The binder, a nanobody, covers a surface of the DivIVA domain-containing protein from Candidatus Moranbacteria bacterium that is built from two helices and the loop between them. The structures here are models, and every effect on binding is a prediction drawn from them, not a measurement.

Target sequence: MMTYDIDPNRSFEQNIFFEVKRRAHEQGVTDLNEYLDLVTEVIAEKLDDGVLTKHDDLTQLRSDLEHRFSELGDVTDEY
Starting binder sequence: QVKLQQSGGGLVQPGGSLRLSCAASESSAVYQRMGWYRQAPGNQRELVATIGSYGGINYADSVKGRFTISRDNAKNTVYLQMNNLEPGDTAVYYCNLDDTDRYLRYYEYWGQGTQVTVSS

Predicted starting complex, target first:
Amino acid sequence: MMTYDIDPNRSFEQNIFFEVKRRAHEQGVTDLNEYLDLVTEVIAEKLDDGVLTKHDDLTQLRSDLEHRFSELGDVTDEY
Amino acid sequence: QVKLQQSGGGLVQPGGSLRLSCAASESSAVYQRMGWYRQAPGNQRELVATIGSYGGINYADSVKGRFTISRDNAKNTVYLQMNNLEPGDTAVYYCNLDDTDRYLRYYEYWGQGTQVTVSS
């Protein structure tokens, strides 16, 4: 068994945060506004493919992801 | 505020075709989803077809294979090609635009509506 499993019940917020963190690392993003632009970009992609819809609480999701901005400074990723 | 201008619609016989258009004014949204809903007398407004900024499409089951939605991003205009029309397609068709701003706040806009009538 792997040291961690992909749990199909993992929160959608966690999956978005992982992708945003990956993009932030690749692009050298350390600014809050640039981070939030990445959050918006990933969420827009999920709206487009139908994983998220207008019936989801996008402002709460953004707020939750904004509160995780401080985790970008951690150079060691926990997978 | 975003304004929507619909065109198209009218009276057609069963098996016929119509094309609807909806143009949106410029907006500062970071993501848009546009399309059509329809409402027949005595019924709730129901989804027909929508298309997102990146081309993601959603159709109601009742129109799959008969209706085709498309978008011209340069003109911020969506089109609905309606083929093989049936009397059950008779309704007022409303263009809808769902805007998402940079704070992920959601704004909903509606066109004026156009009548589509499928009758002998």

On the target, the first helix presents Thr40, Ile43, Ala44, Leu47 and the acidic Asp48; the loop adds the basic Lys54; the second helix adds Leu58, Thr59 and Arg62. In the starting model, binder Tyr31, Arg33 and Tyr54 gathered around target Asp48, binder Asp98 paired with target Lys54, and binder Leu104 lay against the nonpolar patch between the helices. Each variant below was compared with the reference, meaning the best design at that point.

### Variant 1: positions 100 and 105

The mutations were valine in place of Thr100 and tyrosine in place of Arg105, both in CDR3. Thr100 had grazed target Leu47, and Arg105 had packed on target Thr59. The binder with both mutations was predicted to be a stronger hit than the reference, and it became the new reference. Val100 and Tyr105 kept those same contacts, while the backbone of binder Arg102 lost its hydrogen bond to target Thr40. The contacts do not explain the gain.

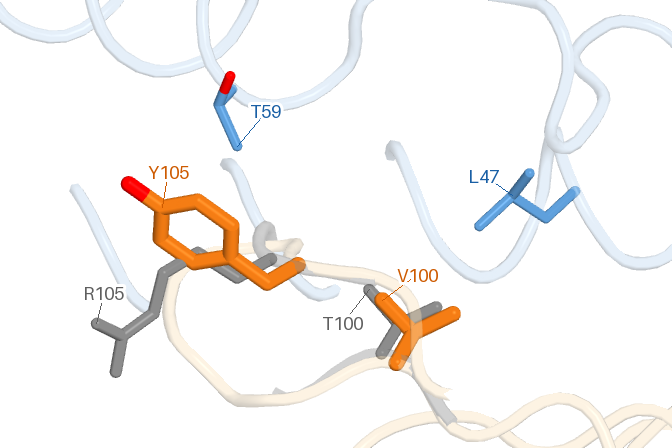
Tyrosine in place of Arg105 and valine in place of Thr100, with the old side chains gray, the new ones orange, and target Leu47 and Thr59 blue. The close-ups each come from a single predicted structure, whose polar contacts are dashed; a bond that most other predictions lack is treated as absent in the text.

### Variant 2: positions 54, 102 and 104

The mutations were phenylalanine in place of Tyr54 (CDR2), lysine in place of Arg102 and tyrosine in place of Leu104 (both CDR3). Tyr54 had packed on target Ala44, Glu45 and Asp48, Arg102 had lightly met Thr40 and Arg62, and Leu104 had packed on Ile43, Leu58 and Arg62. Introduced together, they gave a predicted affinity that was severely compromised, so the reference stood. Phe54 lost only Glu45, and Lys102 held nothing steadily. Tyr104 gained packing and a hydrogen bond to target Thr40, so the contacts do not account for so large a loss.

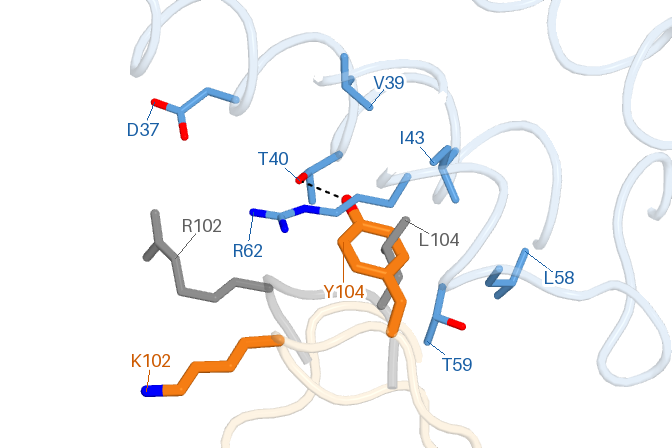
Tyrosine in place of Leu104 and lysine in place of Arg102, near target Thr40, Ile43, Leu58 and Arg62.

### Variant 3: positions 33 and 56

The mutations were lysine in place of Arg33 (CDR1) and arginine in place of Gly56 (CDR2). The Arg33 side chain had hydrogen-bonded to the backbone of target Asp48, and the Gly56 backbone had hydrogen-bonded to Asp48. The reading was a probable loss in predicted affinity, and the reference was kept. Arg56 retained the backbone bond and packed on target Asp48 and Asp49, but Lys33 made no steady contact. Binder Tyr31 lost a hydrogen bond to Asp48, and binder Asp98 its salt bridge with target Lys54. These lost polar contacts probably outweighed the new packing.

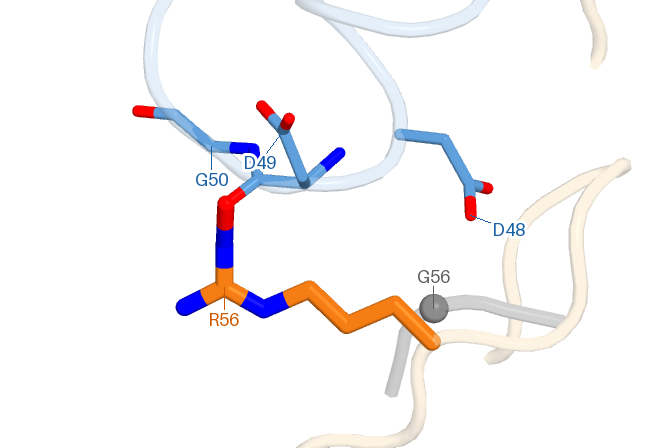
Arginine in place of Gly56, near target Asp48, Asp49 and Gly50.

### Variant 4: positions 52, 103 and 104

The mutations were proline in place of Gly52 (CDR2), glutamine in place of Tyr103 and phenylalanine in place of Leu104 (both CDR3). Gly52 had skimmed target Asp48, Tyr103 had lightly met Thr59 and Arg62, and Leu104 had packed on Ile43, Leu58 and Arg62. Logged against the reference, the variant was predicted to be far worse and was set aside. Phe104 packed more widely and Gln103 gained a backbone hydrogen bond to target Thr59, yet neighboring binder Ser53 lost its backbone bond to Asp48. Proline's rigidity may have disturbed that loop.

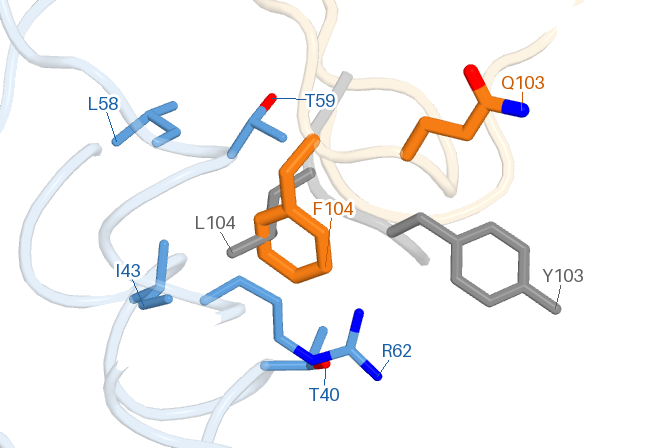
Phenylalanine in place of Leu104 and glutamine in place of Tyr103, near target Thr40, Ile43, Leu58, Thr59 and Arg62.

### Variant 5: positions 52 and 103

The mutations were arginine in place of Gly52 and arginine in place of Tyr103. Both old residues made only light contacts, Gly52 with target Asp48 and Tyr103 with Thr59 and Arg62. The binder carrying both was predicted to be a far weaker hit than the reference, which was retained. The model did not place this variant reliably, so no new contacts can be read. One possible factor is the added positive charge at position 103, near target Arg62.

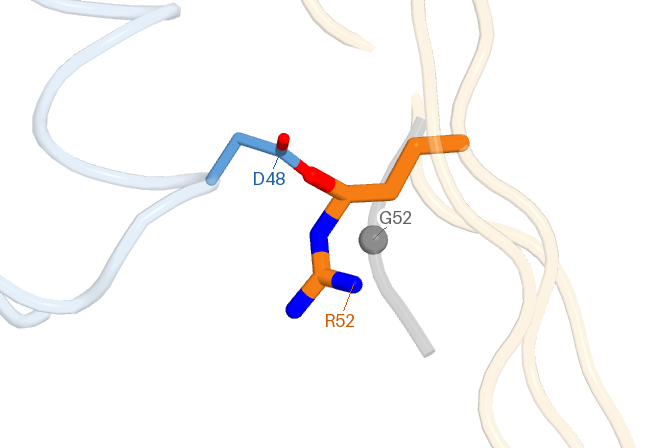
Arginine in place of Gly52, near target Asp48.

### Variant 6: positions 31, 52 and 106

The mutations were aspartate in place of Tyr31 (CDR1), tyrosine in place of Gly52 and leucine in place of Tyr106 (CDR3). Tyr31 had packed on target Ala44, Leu47 and Asp48 and hydrogen-bonded to Asp48. Gly52 had skimmed Asp48, and Tyr106 had packed on Lys54 and Leu58 while hydrogen-bonding to the Lys54 backbone. Introduced into the binder, the set gave a predicted affinity that was severely compromised, and the reference was unchanged. No trustworthy placement emerged. Asp31 would probably have set a negative charge against target Asp48.

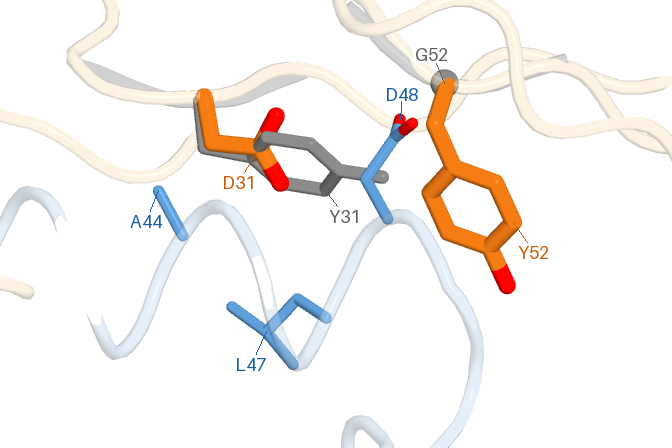
Aspartate in place of Tyr31 and tyrosine in place of Gly52, laid onto the earlier design's pose near target Ala44, Leu47 and Asp48.

### Variant 7: positions 31, 103 and 104

The mutations were valine in place of Tyr31, histidine in place of Tyr103 and tyrosine in place of Leu104. The old residues had, in turn, packed and hydrogen-bonded around target Asp48, lightly met Thr59 and Arg62, and packed on Ile43, Leu58 and Arg62. The reading was a probable large loss in predicted affinity, and the reference stayed in place. The modelled pose was too uncertain to yield contacts. Valine has no hydroxyl with which to replace the hydrogen bonds of Tyr31, a likely contributor.

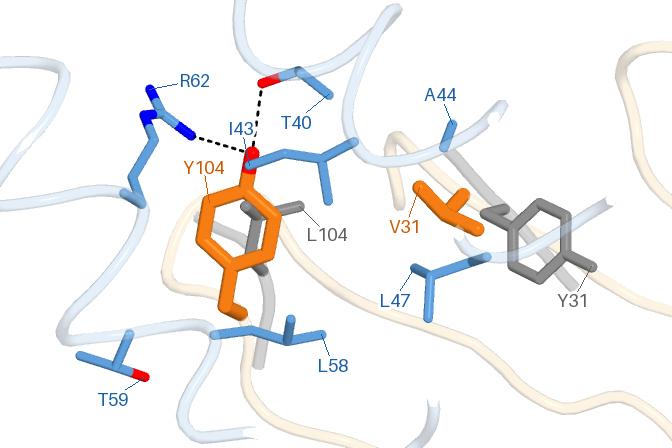
Tyrosine in place of Leu104 and valine in place of Tyr31, near target Ile43, Ala44, Leu47, Asp48's neighbors and Arg62.

### Variant 8: positions 31, 102 and 106

The mutations were phenylalanine in place of Tyr31, proline in place of Arg102 and arginine in place of Tyr106. Tyr31 had packed and hydrogen-bonded around target Asp48, Arg102 had grazed Thr40 and Arg62, and Tyr106 had engaged Lys54 and Leu58. Logged against the reference, the variant was predicted to be worse and was not carried forward. Arg106 hydrogen-bonded to the backbone of target Thr53, Lys54 and Asp56, but Phe31 kept only packing on Leu47 and Asp48, and binder Asp98 lost its salt bridge with Lys54. The missing Tyr31 hydroxyl probably contributed.

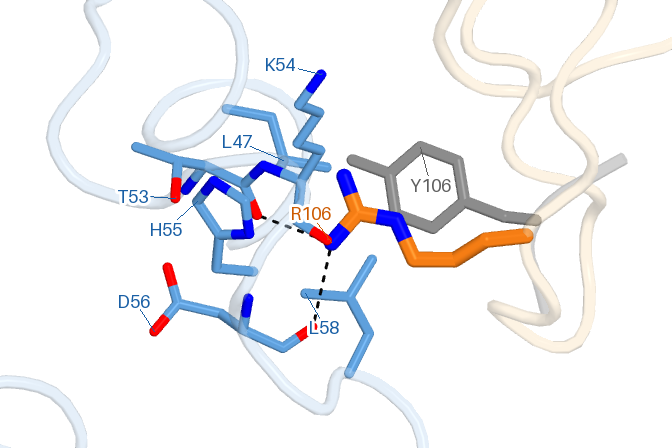
Arginine in place of Tyr106, near target Thr53, Lys54, Asp56 and Leu58.

### Variant 9: positions 54 and 106

The mutations were leucine in place of Tyr54 and glycine in place of Tyr106. Tyr54 had packed on target Ala44, Glu45 and Asp48, with a backbone hydrogen bond to Asp48; Tyr106 had packed on Lys54 and Leu58. The binder with both was predicted to be a far weaker hit than the reference, which remained. Its position on the target could not be modelled with confidence. Glycine leaves no side chain to cover target Lys54, which may have mattered.

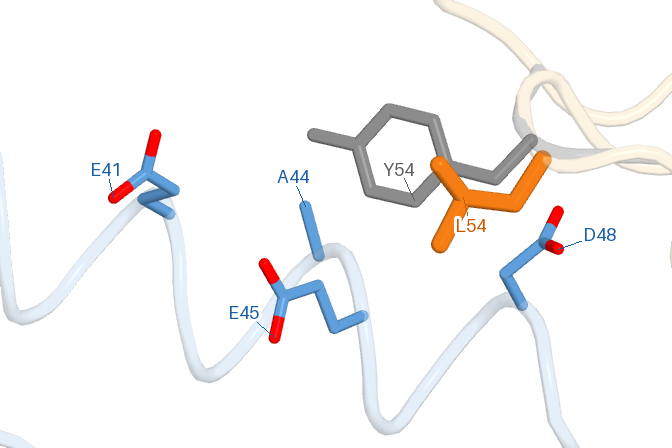
Leucine in place of Tyr54, laid onto the earlier design's pose near target Glu41, Ala44, Glu45 and Asp48.

### Variant 10: positions 52 and 98

The mutations were alanine in place of Gly52 and asparagine in place of Asp98 (CDR3). Gly52 had skimmed target Asp48, and Asp98 had formed a salt bridge with Lys54. Introduced together, they gave a predicted affinity that was severely compromised, and the reference held. Again the model offered no dependable pose. Asparagine is uncharged and cannot form that salt bridge, a probable part of the loss.

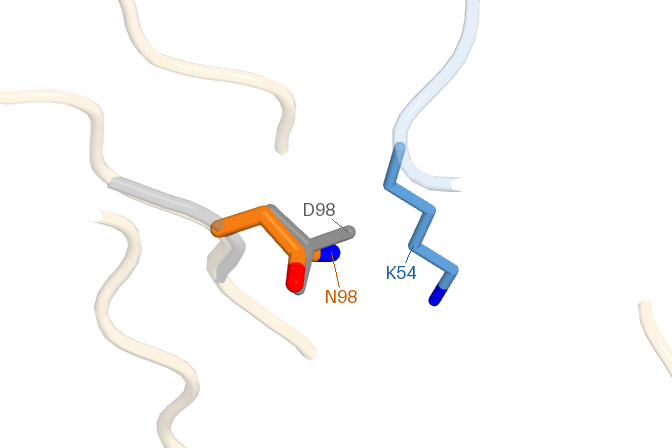
Asparagine in place of Asp98, laid onto the earlier design's pose near target Lys54.

### Variant 11: positions 58, 104 and 106

The mutations were isoleucine in place of Asn58 (CDR2), glycine in place of Leu104 and valine in place of Tyr106. Asn58 had no steady contact, Leu104 had packed on target Ile43, Leu58 and Arg62, and Tyr106 had engaged Lys54 and Leu58. The reading was a probable gain in predicted affinity, and this variant became the new reference. Ile58 still touched nothing steadily, Gly104 only brushed Leu58 and Thr59, and Val106 packed on Lys54. Elsewhere, binder Val100 now packed on target Leu47, Asp98 packed on Lys54, and the Arg102 backbone hydrogen-bonded to Arg62. These gains may have offset the contacts lost at 104.

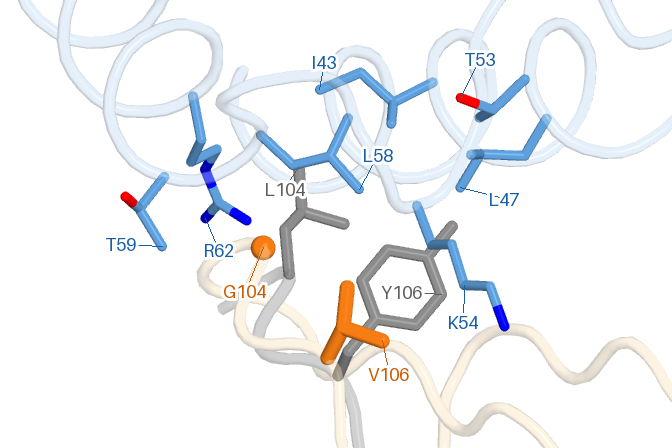
Glycine in place of Leu104 and valine in place of Tyr106, near target Ile43, Lys54, Leu58 and Arg62.

### Variant 12: positions 56, 100 and 105

The mutations were lysine in place of Gly56, leucine in place of Val100 and glutamate in place of Tyr105. The Gly56 backbone had hydrogen-bonded to target Asp48, Val100 had packed on Leu47, and Tyr105 had packed on Thr59. Logged against the reference, the variant was predicted to be far worse and was dropped. With no reliable placement, the contacts cannot say which mutation did the harm.

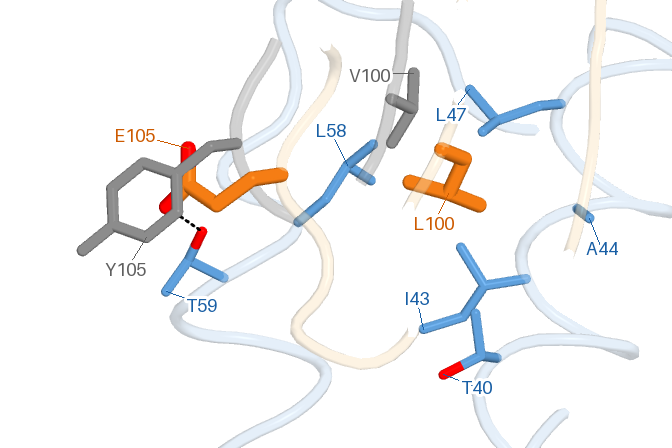
Leucine in place of Val100 and glutamate in place of Tyr105, near target Leu47, Leu58 and Thr59.

### Variant 13: positions 55, 99 and 104

The mutations were serine in place of Gly55 (CDR2), leucine in place of Asp99 (CDR3) and methionine in place of Gly104. The Gly55 backbone had hydrogen-bonded to target Asp48, Asp99 had no steady contact, and Gly104 had brushed Leu58 and Thr59. The binder with all three was predicted to be a stronger hit than the reference, and it took over that role. Ser55 only grazed Asp48 and Leu99 touched nothing steadily, but Met104 packed on target Thr40, Ile43, Leu58, Thr59 and Arg62. That added nonpolar surface is the likeliest source of the gain, though it was not tested alone.

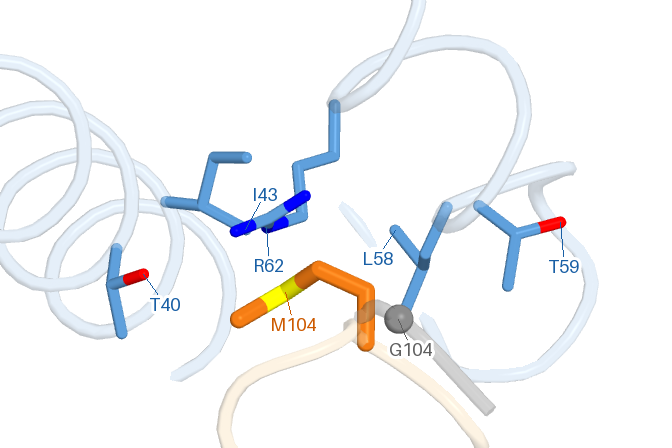
Methionine in place of Gly104, near target Thr40, Ile43, Leu58, Thr59 and Arg62.

### Variant 14: positions 52, 55 and 103

The mutations were proline in place of Gly52, glycine in place of Ser55 and leucine in place of Tyr103. All three old residues made only light contacts: Gly52 and Ser55 with target Asp48, Tyr103 with Thr59 and Arg62. Introduced into the binder, the set gave a predicted affinity that was severely compromised, and the reference was kept. Pro52 and Leu103 still made light contacts, and binder Arg102 gained a salt bridge with target Asp37. Binder Tyr31, however, lost its packing on Ala44 and its hydrogen bonds to Asp48, which probably explains part of the drop.

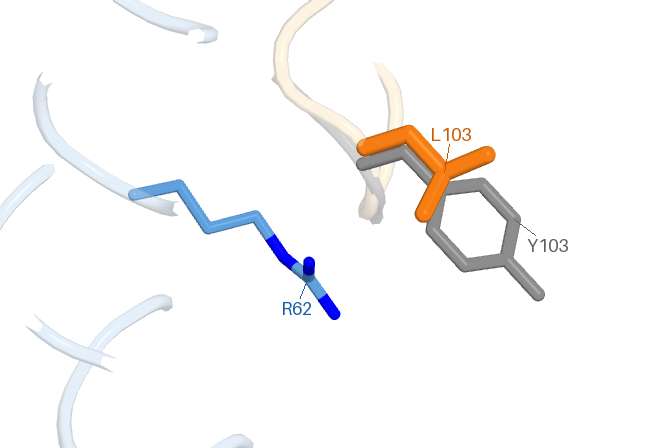
Leucine in place of Tyr103, near target Arg62.

### Variant 15: positions 31, 54 and 98

The mutations were glycine in place of Tyr31, aspartate in place of Tyr54 and glutamate in place of Asp98. Tyr31 had packed on target Ala44, Leu47 and Asp48 with several hydrogen bonds, Tyr54 had packed on Ala44, Glu45 and Asp48, and Asp98 had held Lys54 by a salt bridge. The reading was a probable large loss in predicted affinity, and the reference did not change. Glu98 preserved the salt bridge, but Gly31 made no steady contact and Asp54 sat near target Asp48. Repulsion between those two negative charges probably added to the loss.

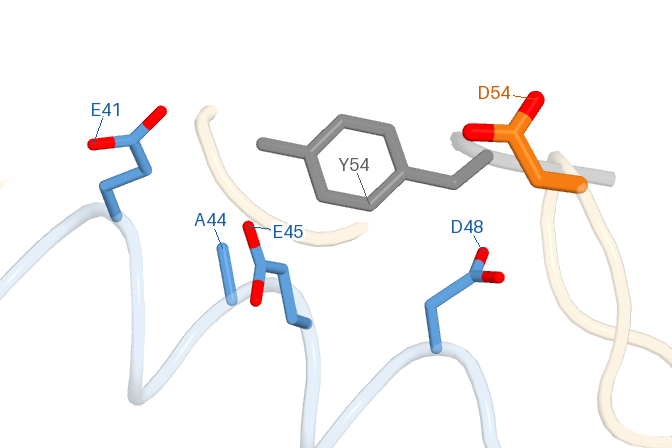
Aspartate in place of Tyr54, near target Glu41, Ala44, Glu45 and Asp48.

### Variant 16: positions 104 and 106

The mutations were leucine in place of Met104 and phenylalanine in place of Val106. Met104 had packed on target Thr40, Ile43, Leu58, Thr59 and Arg62, and Val106 on Lys54. Logged against the reference, the variant was predicted to be far worse and was not adopted. Leu104 lost Thr40 and Thr59, while Phe106 still packed on Lys54. The Arg102 backbone also lost its hydrogen bond to target Arg62. The shorter reach of leucine may have contributed.

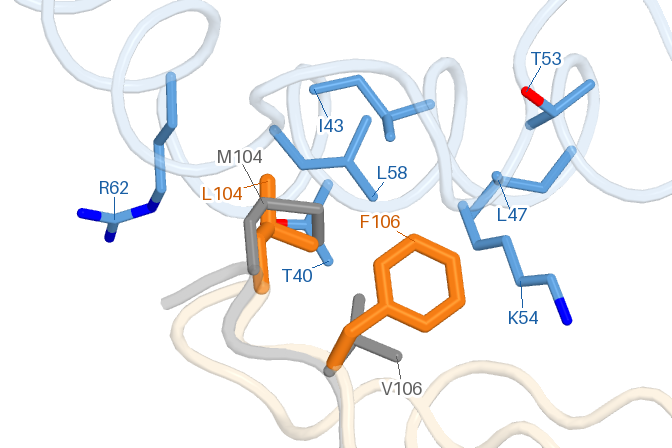
Leucine in place of Met104 and phenylalanine in place of Val106, near target Thr40, Ile43, Lys54, Leu58 and Arg62.

### Best design

The best design was variant 13, predicted to be far better than the starting binder. It combined Ser55, Ile58, Leu99, Val100, Met104, Tyr105 and Val106.

Best binder sequence: QVKLQQSGGGLVQPGGSLRLSCAASESSAVYQRMGWYRQAPGNQRELVATIGSYSGIIYADSVKGRFTISRDNAKNTVYLQMNNLEPGDTAVYYCNLDLVDRYMYVYEYWGQGTQVTVSS

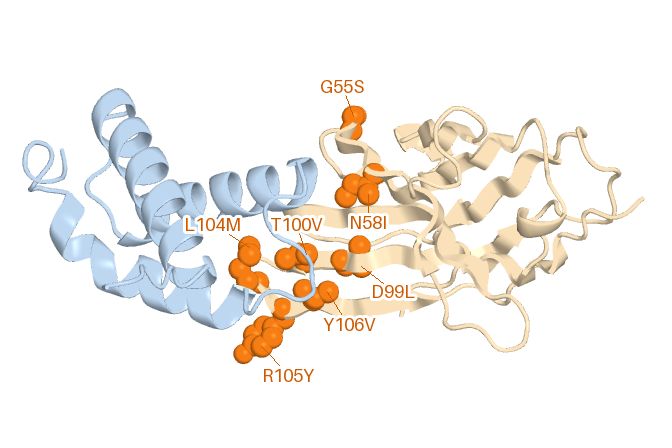
The whole complex, with the target pale blue, the binder pale orange, and the side chains that differ from the start shown as orange spheres.

### What this target wants from a binder

The predictions favor a polar and aromatic cluster around target Asp48. Tyr31 supplied both ring and hydroxyl, and every replacement tried there (aspartate, valine, phenylalanine, glycine) came in a losing variant. Tyr54 showed the same pattern, and Arg33 did better than lysine in the one variant that tested it. Negative charge facing Asp48 is best avoided.

Near target Lys54, the predictions favor an acid at 98 and a compact nonpolar side chain at 106. Against the patch formed by Ile43, Leu58 and neighboring residues, they favor a flexible, nonpolar side chain at 104: methionine did well, whereas tyrosine and phenylalanine appeared only in losing variants. Tyrosine suited position 105, facing Thr59.

Gly52 and Tyr103 touched the target only lightly, yet every variant that changed either one lost, so both are best left alone. Larger, positively charged residues at Gly56 also fared poorly. Most mutations were tested in combination, so these position-by-position lessons remain tentative.